# A nanobody against trans-3-hydroxy-L-proline dehydratase

A surface that mixes greasy side chains with charged and polar groups poses a double problem: a binder must cover the former while compensating the latter for the water they lose. The site studied here, on trans-3-hydroxy-L-proline dehydratase (lhpH) from Colwellia psychrerythraea, is such a surface, built largely of loops and strands.

Target sequence: MTKNIAQAAVKFEQWQPKIEQESYLTINSLECHTGGEPLRIITSGFPVLKGNTILAKANDCKQNYDQLRRALMFEPRGHADMYGAIITDAERDDSHFGAVFIHNEGYSSMCGHAVIALTKTAVESGVVARTGDVTQVVIDVPCGQIYAMAYSHNNVVKHVSFQCVPSFVYAKDQQVEVDGIGMVQFDIAYGGAFYAYVQASSLGLSLVPEQQEKLIAYGRKIKQAIIPQFEINHPTTAELSFLYGVIFIDDSPNQDVHSRNVCIFADGELDRSPTGSGVSGRIALHHAKQQIVLNETITIESILASSFSVRAIETVCFAGFDAVIPEVTGDAYVCGKGQWFINAEDPLKYGFLLR

Starting nanobody (VHH): QVQLVESGGGLVQAGGSLRLSCAASEGDFTQHAMAWFRRAPGKEREFVAAISRTGGKTYYADSVKGRFTISRDHAKNTVSLQMNSLRPEDTAVYYCAIKYGIGMDSTPDQYNYWGQGTRVTVSA

The two are predicted to dock like this:
Amino acid sequence: MTKNIAQAAVKFEQWQPKIEQESYLTINSLECHTGGEPLRIITSGFPVLKGNTILAKANDCKQNYDQLRRALMFEPRGHADMYGAIITDAERDDSHFGAVFIHNEGYSSMCGHAVIALTKTAVESGVVARTGDVTQVVIDVPCGQIYAMAYSHNNVVKHVSFQCVPSFVYAKDQQVEVDGIGMVQFDIAYGGAFYAYVQASSLGLSLVPEQQEKLIAYGRKIKQAIIPQFEINHPTTAELSFLYGVIFIDDSPNQDVHSRNVCIFADGELDRSPTGSGVSGRIALHHAKQQIVLNETITIESILASSFSVRAIETVCFAGFDAVIPEVTGDAYVCGKGQWFINAEDPLKYGFLLR
Amino acid sequence: QVQLVESGGGLVQAGGSLRLSCAASEGDFTQHAMAWFRRAPGKEREFVAAISRTGGKTYYADSVKGRFTISRDHAKNTVSLQMNSLRPEDTAVYYCAIKYGIGMDSTPDQYNYWGQGTRVTVSA
């Protein structure tokens, strides 16, 4: 028998939507984060998505249920930079389950921090039966089939790894004059998105939370200075031909890790994680500069001192680039369970953002 | 893939009764309204009855009010249609349909999932 914190709390805890109102939708979730990036795993009460493929299910959600994505991703149920995954049946016979990825700006075809959280929770919930200390989890996502490995100790998944897209150096040893900052040196690499990589110490920056406003301001200025002077062309996919952000790199105060990254992307957003596509581009840079060999693992921290590990596991030729296949390893934590109510009479039922 | 399976159709004399049932094969339908539609030979699909996601509200076509009763069982993921005082003009293929959300709808285009239908024949 569990005692409540006060006598009055018993009745607050017992509140339920009235059945006769017929005005509430109820959606349930498992709340996670990977390195500080949130994942809301939607488990029940959401529409049964139509389609034989995960991509078709994502399109069904976009066309018919996008207001529910907003209700769960925006305030007050969500927040800025919120992410979610809708669990589905697998598309493929040899996959364990499927997932549709949702977030504040819409839908994604792949999300590395989500794969880590889904893999951990699939093993720990029994969706995937353990096969020893290492369990393979196979997830159908809009872009295809993802193979992840869950590493357990005493029935707790301690970390998860998965393989990333071919990652490559686009340009090295570039420079740009940035108004108010001066001459900025950078490299451009692709690890799922194009980033400009900048040594923070060269600009007098420290990669600490206290400097987040300066990091954002510098990241914006540098990105804006690069865009008109440097053409970004993805070799196979025109929609990916843009500079997504700037990643500041520096040594870490933690002697046990390789370095720290802080990614400033989009319109001045600061990534709380080390950024999966960012560390993938970094491992491509380090490999191309002969600073690491295949299967050499490095650990990279975020501004919050959370970390991913990354290695290059093989080399490939990708559309004329000398690319590597990164393997990213990270940890996820379950931080809550949610039951969310959407009241049809609520004028704010589909959420809002006050960024 | 969601499948809806109707049962309970057949041949019955005018004035008689039938009970139709529909079961959803897989999925979480706790937040879905359910409905029955019918199609007579040479005619468009016609709304018969709907029940809200909670089962607390129902809606009937004028042609069946007082004779037909829609109900659902959340534990079994089923919807039923009790048809009393049947008339020859009730002869049709009856279809079960499901839609997500609050409220009910008499428009077929609002429903996402459909059964294959069960035939009801009412003899004079």

Residues are numbered sequentially along each chain, without an antibody numbering scheme. All structures and binding outcomes are computed, and none has been checked by experiment.

## The three binding loops

Round 1 gives the binder serine in place of Gln31 in CDR1, with phenylalanine in place of Tyr100 and tryptophan in place of Asn112 in CDR3. The starting design has no reliable placement on the target, so the old contacts are unknown. Together, the substitutions are predicted to reduce affinity. The variant cannot be placed either, leaving no structural explanation, and the start remains the current lead.

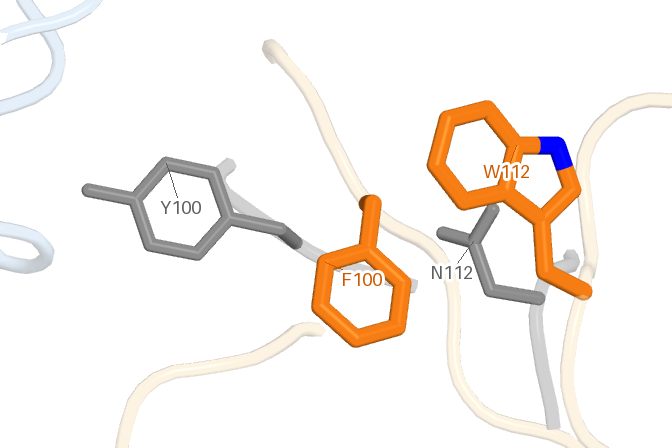
Phenylalanine in place of Tyr100 and tryptophan in place of Asn112, with the old binder overlaid on the new pose, old side chains gray and new ones orange; target residues, blue elsewhere, are too distant to draw. Throughout, dashed lines are the polar contacts of just the one model drawn; the text counts only contacts that most of the models share.

Round 2 tries tyrosine in place of Gly27 and asparagine in place of Gln31 in CDR1, with lysine in place of Arg53 in CDR2. Again, the old contacts are unknown. Against the current lead, predicted binding is judged far better, and all three are carried forward.

A defined interface appears. Binder Tyr27 lies against target Val48 and Asp89, hydrogen-bonding to the latter. Binder Asn31 rests on target Leu25 and hydrogen-bonds to the backbone of Thr26 and Gly45, while binder Lys53 bonds to the backbone of target Tyr24. Such directional bonds plausibly fix the loops in position, though no single substitution can take the credit.

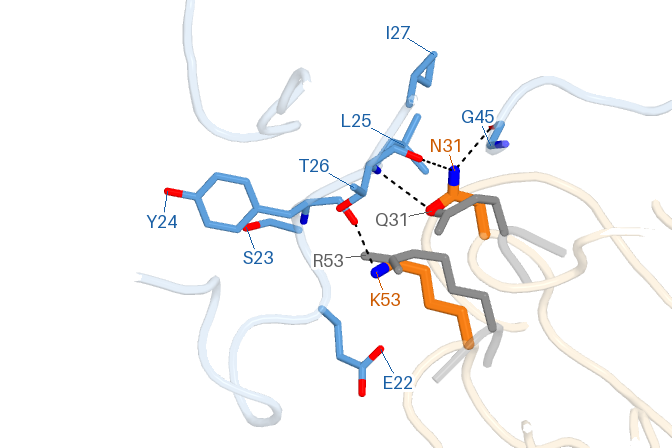
Asparagine in place of Gln31 and lysine in place of Arg53, beside target Glu22 through Ile27 and Gly45.

Round 3 puts lysine in place of Ser52, a CDR2 residue that hydrogen-bonds to target Glu22. With this substitution, binding is expected to go down, so serine stays. The lysine leans on Glu22 without forming a salt bridge. Binder Thr54 gains a backbone bond to that glutamate and binder Ile102 meets target Tyr24, but binder Asp28 leaves target Ser44. A short, well-placed hydroxyl seems more useful here than an opposite charge on a long chain.

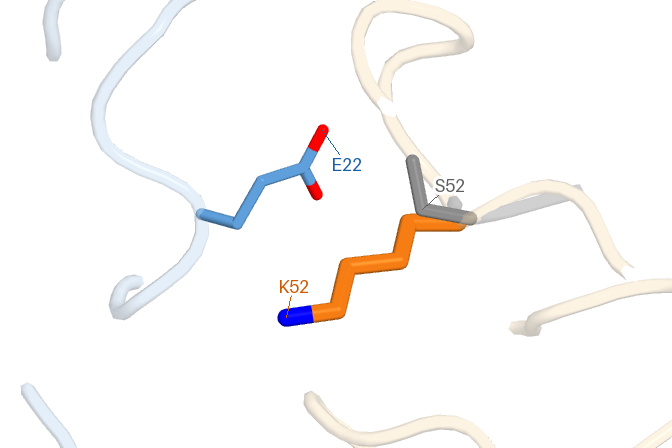
Lysine in place of Ser52, beside target Glu22.

Round 4 tests serine in place of Asn112, which hydrogen-bonds to target Tyr65 and, through its own backbone, to target Lys50. Here, modelled binding gets slightly worse, and the current lead stands. Serine keeps only the backbone bond, while binder Tyr113 gains contact with target Val48. The small cost may come from giving up the Tyr65 bond with too little in return.

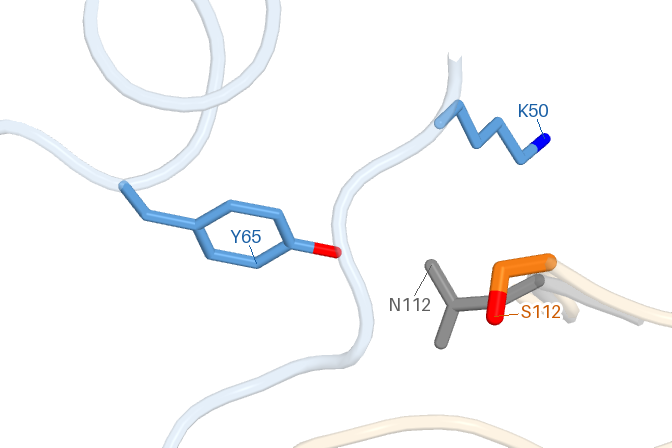
Serine in place of Asn112, with target Lys50 and Tyr65.

Round 5 combines glutamine in place of Asn31, arginine in place of Lys53 and serine in place of Ile102. The first two old residues hold the target backbone at Tyr24, Thr26 and Gly45, and the CDR3 isoleucine covers target Glu22, Ser23 and Leu25. In the computed complex, this is a strongly affinity-reducing change, and it is dropped. No dependable binding geometry remains. Longer side chains may misalign the backbone bonds, or serine may offer too little nonpolar surface.

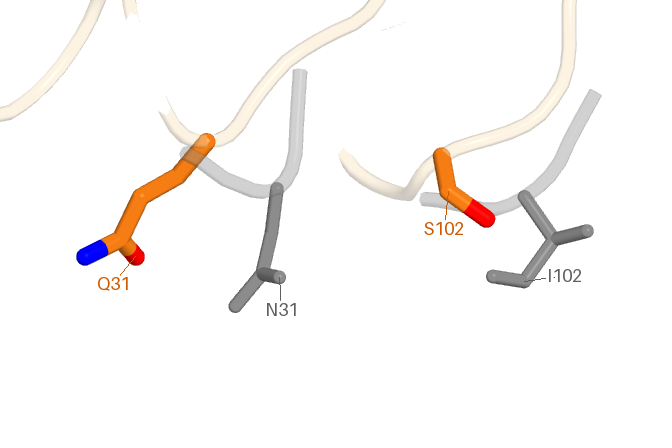
Glutamine in place of Asn31 and serine in place of Ile102, with the old binder overlaid on the new pose and no target residue within drawing distance.

Round 6 again has glutamine in place of Asn31 and arginine in place of Lys53, now with serine in place of Tyr27, whose partners are target Val48 and Asp89. Compared with the current lead, its predicted binding is judged far worse, and it is set aside. Its position on the target is uncertain. The pair shared with round 5 is a reasonable suspect, but each round also removes a large packing side chain.

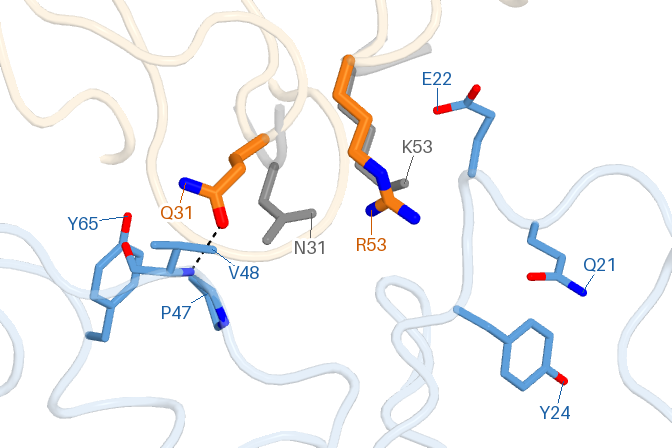
Glutamine in place of Asn31 and arginine in place of Lys53, with the old binder overlaid on the new pose, near target Gln21, Glu22, Tyr24, Pro47, Val48 and Tyr65.

## Around target Val48 and Lys50

Round 7 puts isoleucine in place of Asn112, the partner of target Lys50 and Tyr65. If this is applied, binding is predicted to go down sharply, so it is not kept. The model no longer settles on a pose. A branched hydrocarbon may fit poorly among these polar groups, or may distort CDR3.

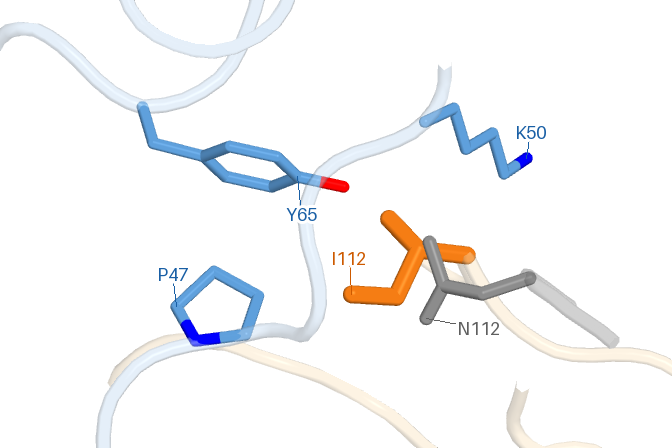
Isoleucine in place of Asn112, with target Pro47, Lys50 and Tyr65.

Round 8 puts aspartate in place of Asn112, starting from the same bonds to target Lys50 and Tyr65. With aspartate, computed binding gets slightly better, and the variant becomes the current lead. The backbone bond to Lys50 persists, and binder Lys53 gains contact with target Leu25. The Tyr65 bond disappears, as it does with serine, so it appears dispensable. Attraction to the positive Lys50 may compensate, although no salt bridge is seen in this variant.

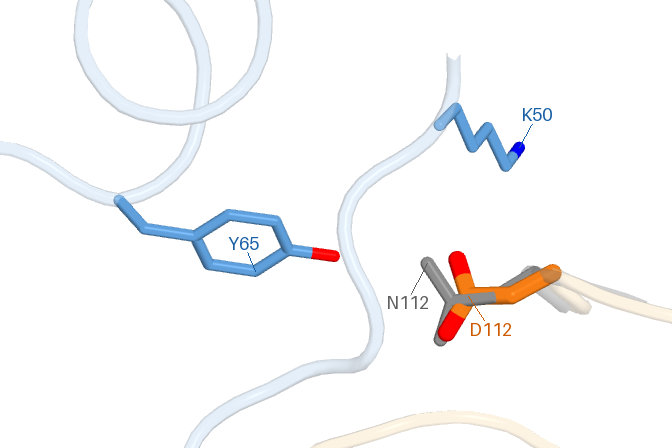
Aspartate in place of Asn112, with target Lys50 and Tyr65.

Round 9 tries phenylalanine in place of His32, a CDR1 residue with no consistent target contact. For the modelled complex, this is probably an affinity-reducing change, and histidine stays. The ring only grazes target Phe46, Pro47 and Val48.

Other contacts shift. Binder Asp112 gains a salt bridge to target Lys50, but binder Tyr27 loses target Val48. Binder Asp28 trades its bond to the target's Gly45 backbone for one to Ser44, and binder Ile102 moves from target Leu25 to Glu22. The ring may disturb its neighbors while contributing little itself.

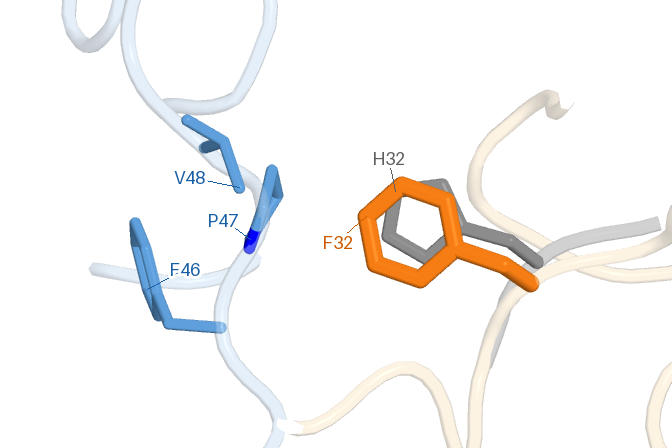
Phenylalanine in place of His32, with target Phe46, Pro47 and Val48.

Round 10 tests isoleucine in place of Tyr113, a CDR3 residue that hydrogen-bonds to the backbone of target Val48 and lies against Lys50. Set against the current lead, its computed binding is far worse, and tyrosine is retained. No trustworthy pose emerges, plausibly because isoleucine lacks both the reach of the ring and its hydroxyl.

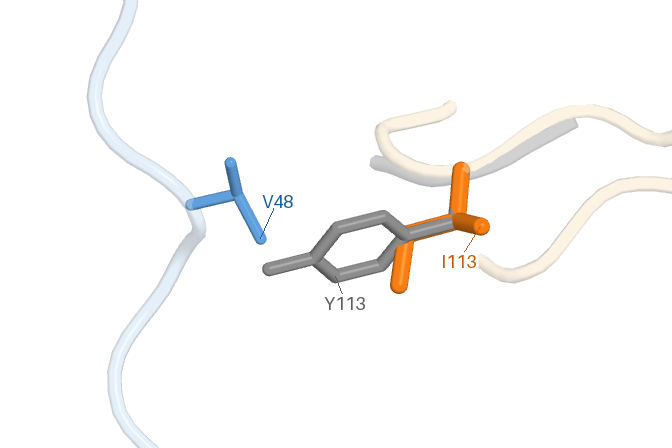
Isoleucine in place of Tyr113, with the old binder overlaid on the new pose, near target Val48.

Round 11 tries tyrosine in place of His32, which still has no regular partner on the target. With this substitution, binding is expected to go up, and the variant becomes the current lead. Binder Tyr32 hydrogen-bonds to the backbone of target Val48, and binder Ile102 picks up contact with target Glu22. Since phenylalanine offers the same ring without an apparent benefit, the hydroxyl is the likely source of the gain.

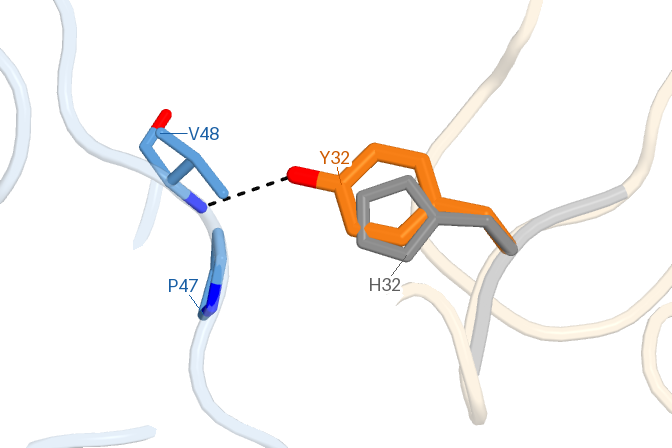
Tyrosine in place of His32, with target Pro47 and Val48.

## Around target Glu22, Leu25 and Gly45

Round 12 combines leucine in place of Lys53, leucine in place of Tyr100 and arginine in place of Ile102. The lysine holds target Tyr24 and Leu25, and the isoleucine covers target Glu22, Ser23 and Leu25. The tyrosine bonds to the target's Gly45 backbone while nestling against Phe46, Pro47 and Leu68. For this combination, predicted binding gets far worse, and the current lead stands. The binder cannot be reliably placed. Lost backbone bonds and lost nonpolar packing could both contribute, but their effects cannot be separated.

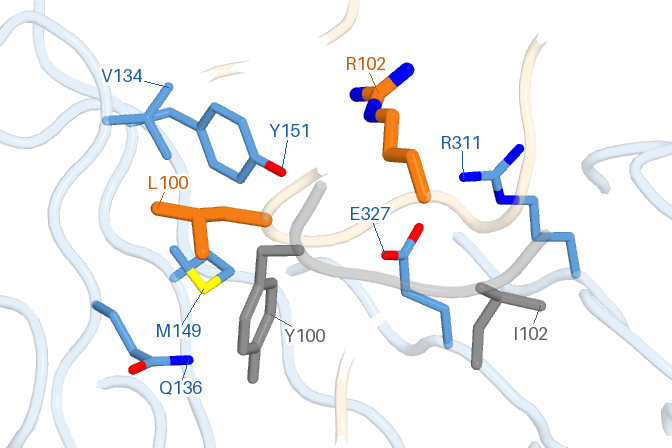
Leucine in place of Tyr100 and arginine in place of Ile102, with the old binder overlaid on the new pose, near target Val134, Gln136, Met149, Tyr151, Arg311 and Glu327.

Round 13 puts leucine in place of both Asn31 and Tyr32, which between them touch target Leu25 and bond to the backbone of Thr26, Gly45 and Val48. The pair is predicted to reduce affinity greatly and is discarded. The docking arrangement becomes uncertain. Leucine side chains cannot hydrogen-bond, which may explain the loss at either position or both.

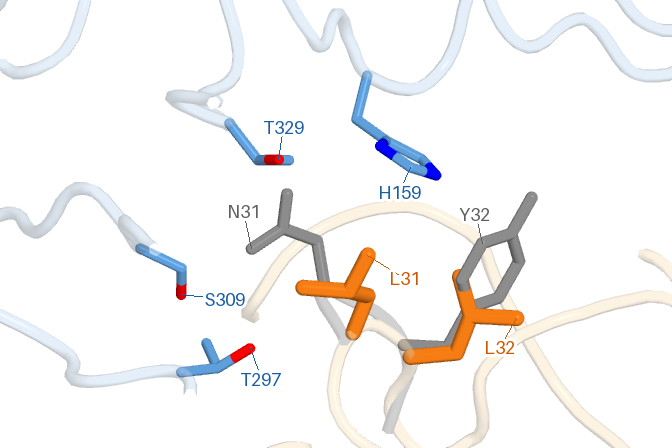
Leucine in place of Asn31 and Tyr32, with the old binder overlaid on the new pose, near target His159, Thr297, Ser309 and Thr329.

Round 14 tests methionine in place of Thr54, a CDR2 residue that hydrogen-bonds to the backbone of target Ile19 and both touches and bonds to Glu22. Against the current lead, predicted binding is judged about equivalent, and threonine stays. Methionine rests against both target residues, and the backbones of binder Met54, Gly55 and Gly56 bond to Glu22, while binder Lys57 loses contact with it. Gains and losses seem to cancel.

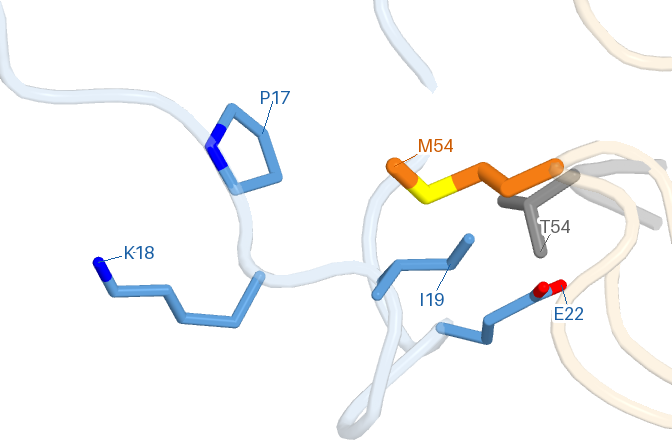
Methionine in place of Thr54, with target Pro17, Lys18, Ile19 and Glu22.

## The interface as a whole

The best design is the round 11 variant, carrying Tyr27, Asn31, Tyr32, Lys53 and Asp112. Its interface is modelled with confidence, and its predicted binding is far better than that of the start.

Final sequence: QVQLVESGGGLVQAGGSLRLSCAASEYDFTNYAMAWFRRAPGKEREFVAAISKTGGKTYYADSVKGRFTISRDHAKNTVSLQMNSLRPEDTAVYYCAIKYGIGMDSTPDQYDYWGQGTRVTVSA

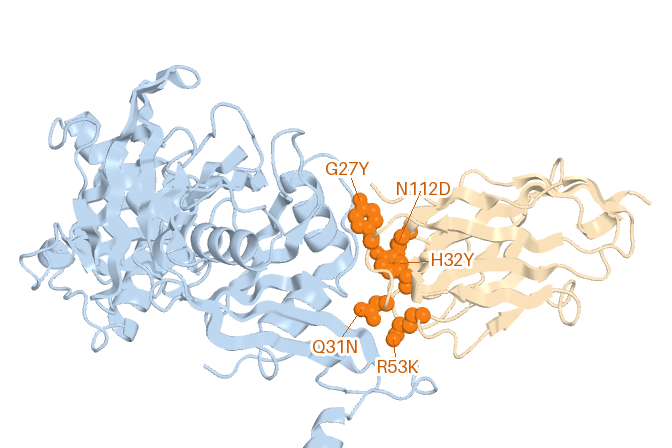
The final complex, with the target pale blue, the binder pale orange and side chains that differ from the start as orange spheres.

The predictions favor a binder that hydrogen-bonds to the target's backbone while covering the side chains beside it. Tyrosines suit binder positions 32 and 113, which reach the backbone of target Val48, and position 100, which reaches target Gly45 and its hydrophobic neighbors. Binder Tyr27 bridges target Val48 and Asp89, while binder Asn31, Lys53 and the nonpolar Ile102 gather around target Leu25. Support for these four residues and for Tyr100 comes only from contacts and combined substitutions.

Near target Glu22, the predictions prefer a small hydroxyl at binder position 52 and accept threonine or methionine at 54. Near target Lys50, they slightly prefer aspartate at 112. They disfavor lysine at 52, isoleucine at 112 or 113, probably phenylalanine at 32, and combinations that replace the backbone-bonding residues at 31, 32, 53 and 100 with plain hydrocarbon.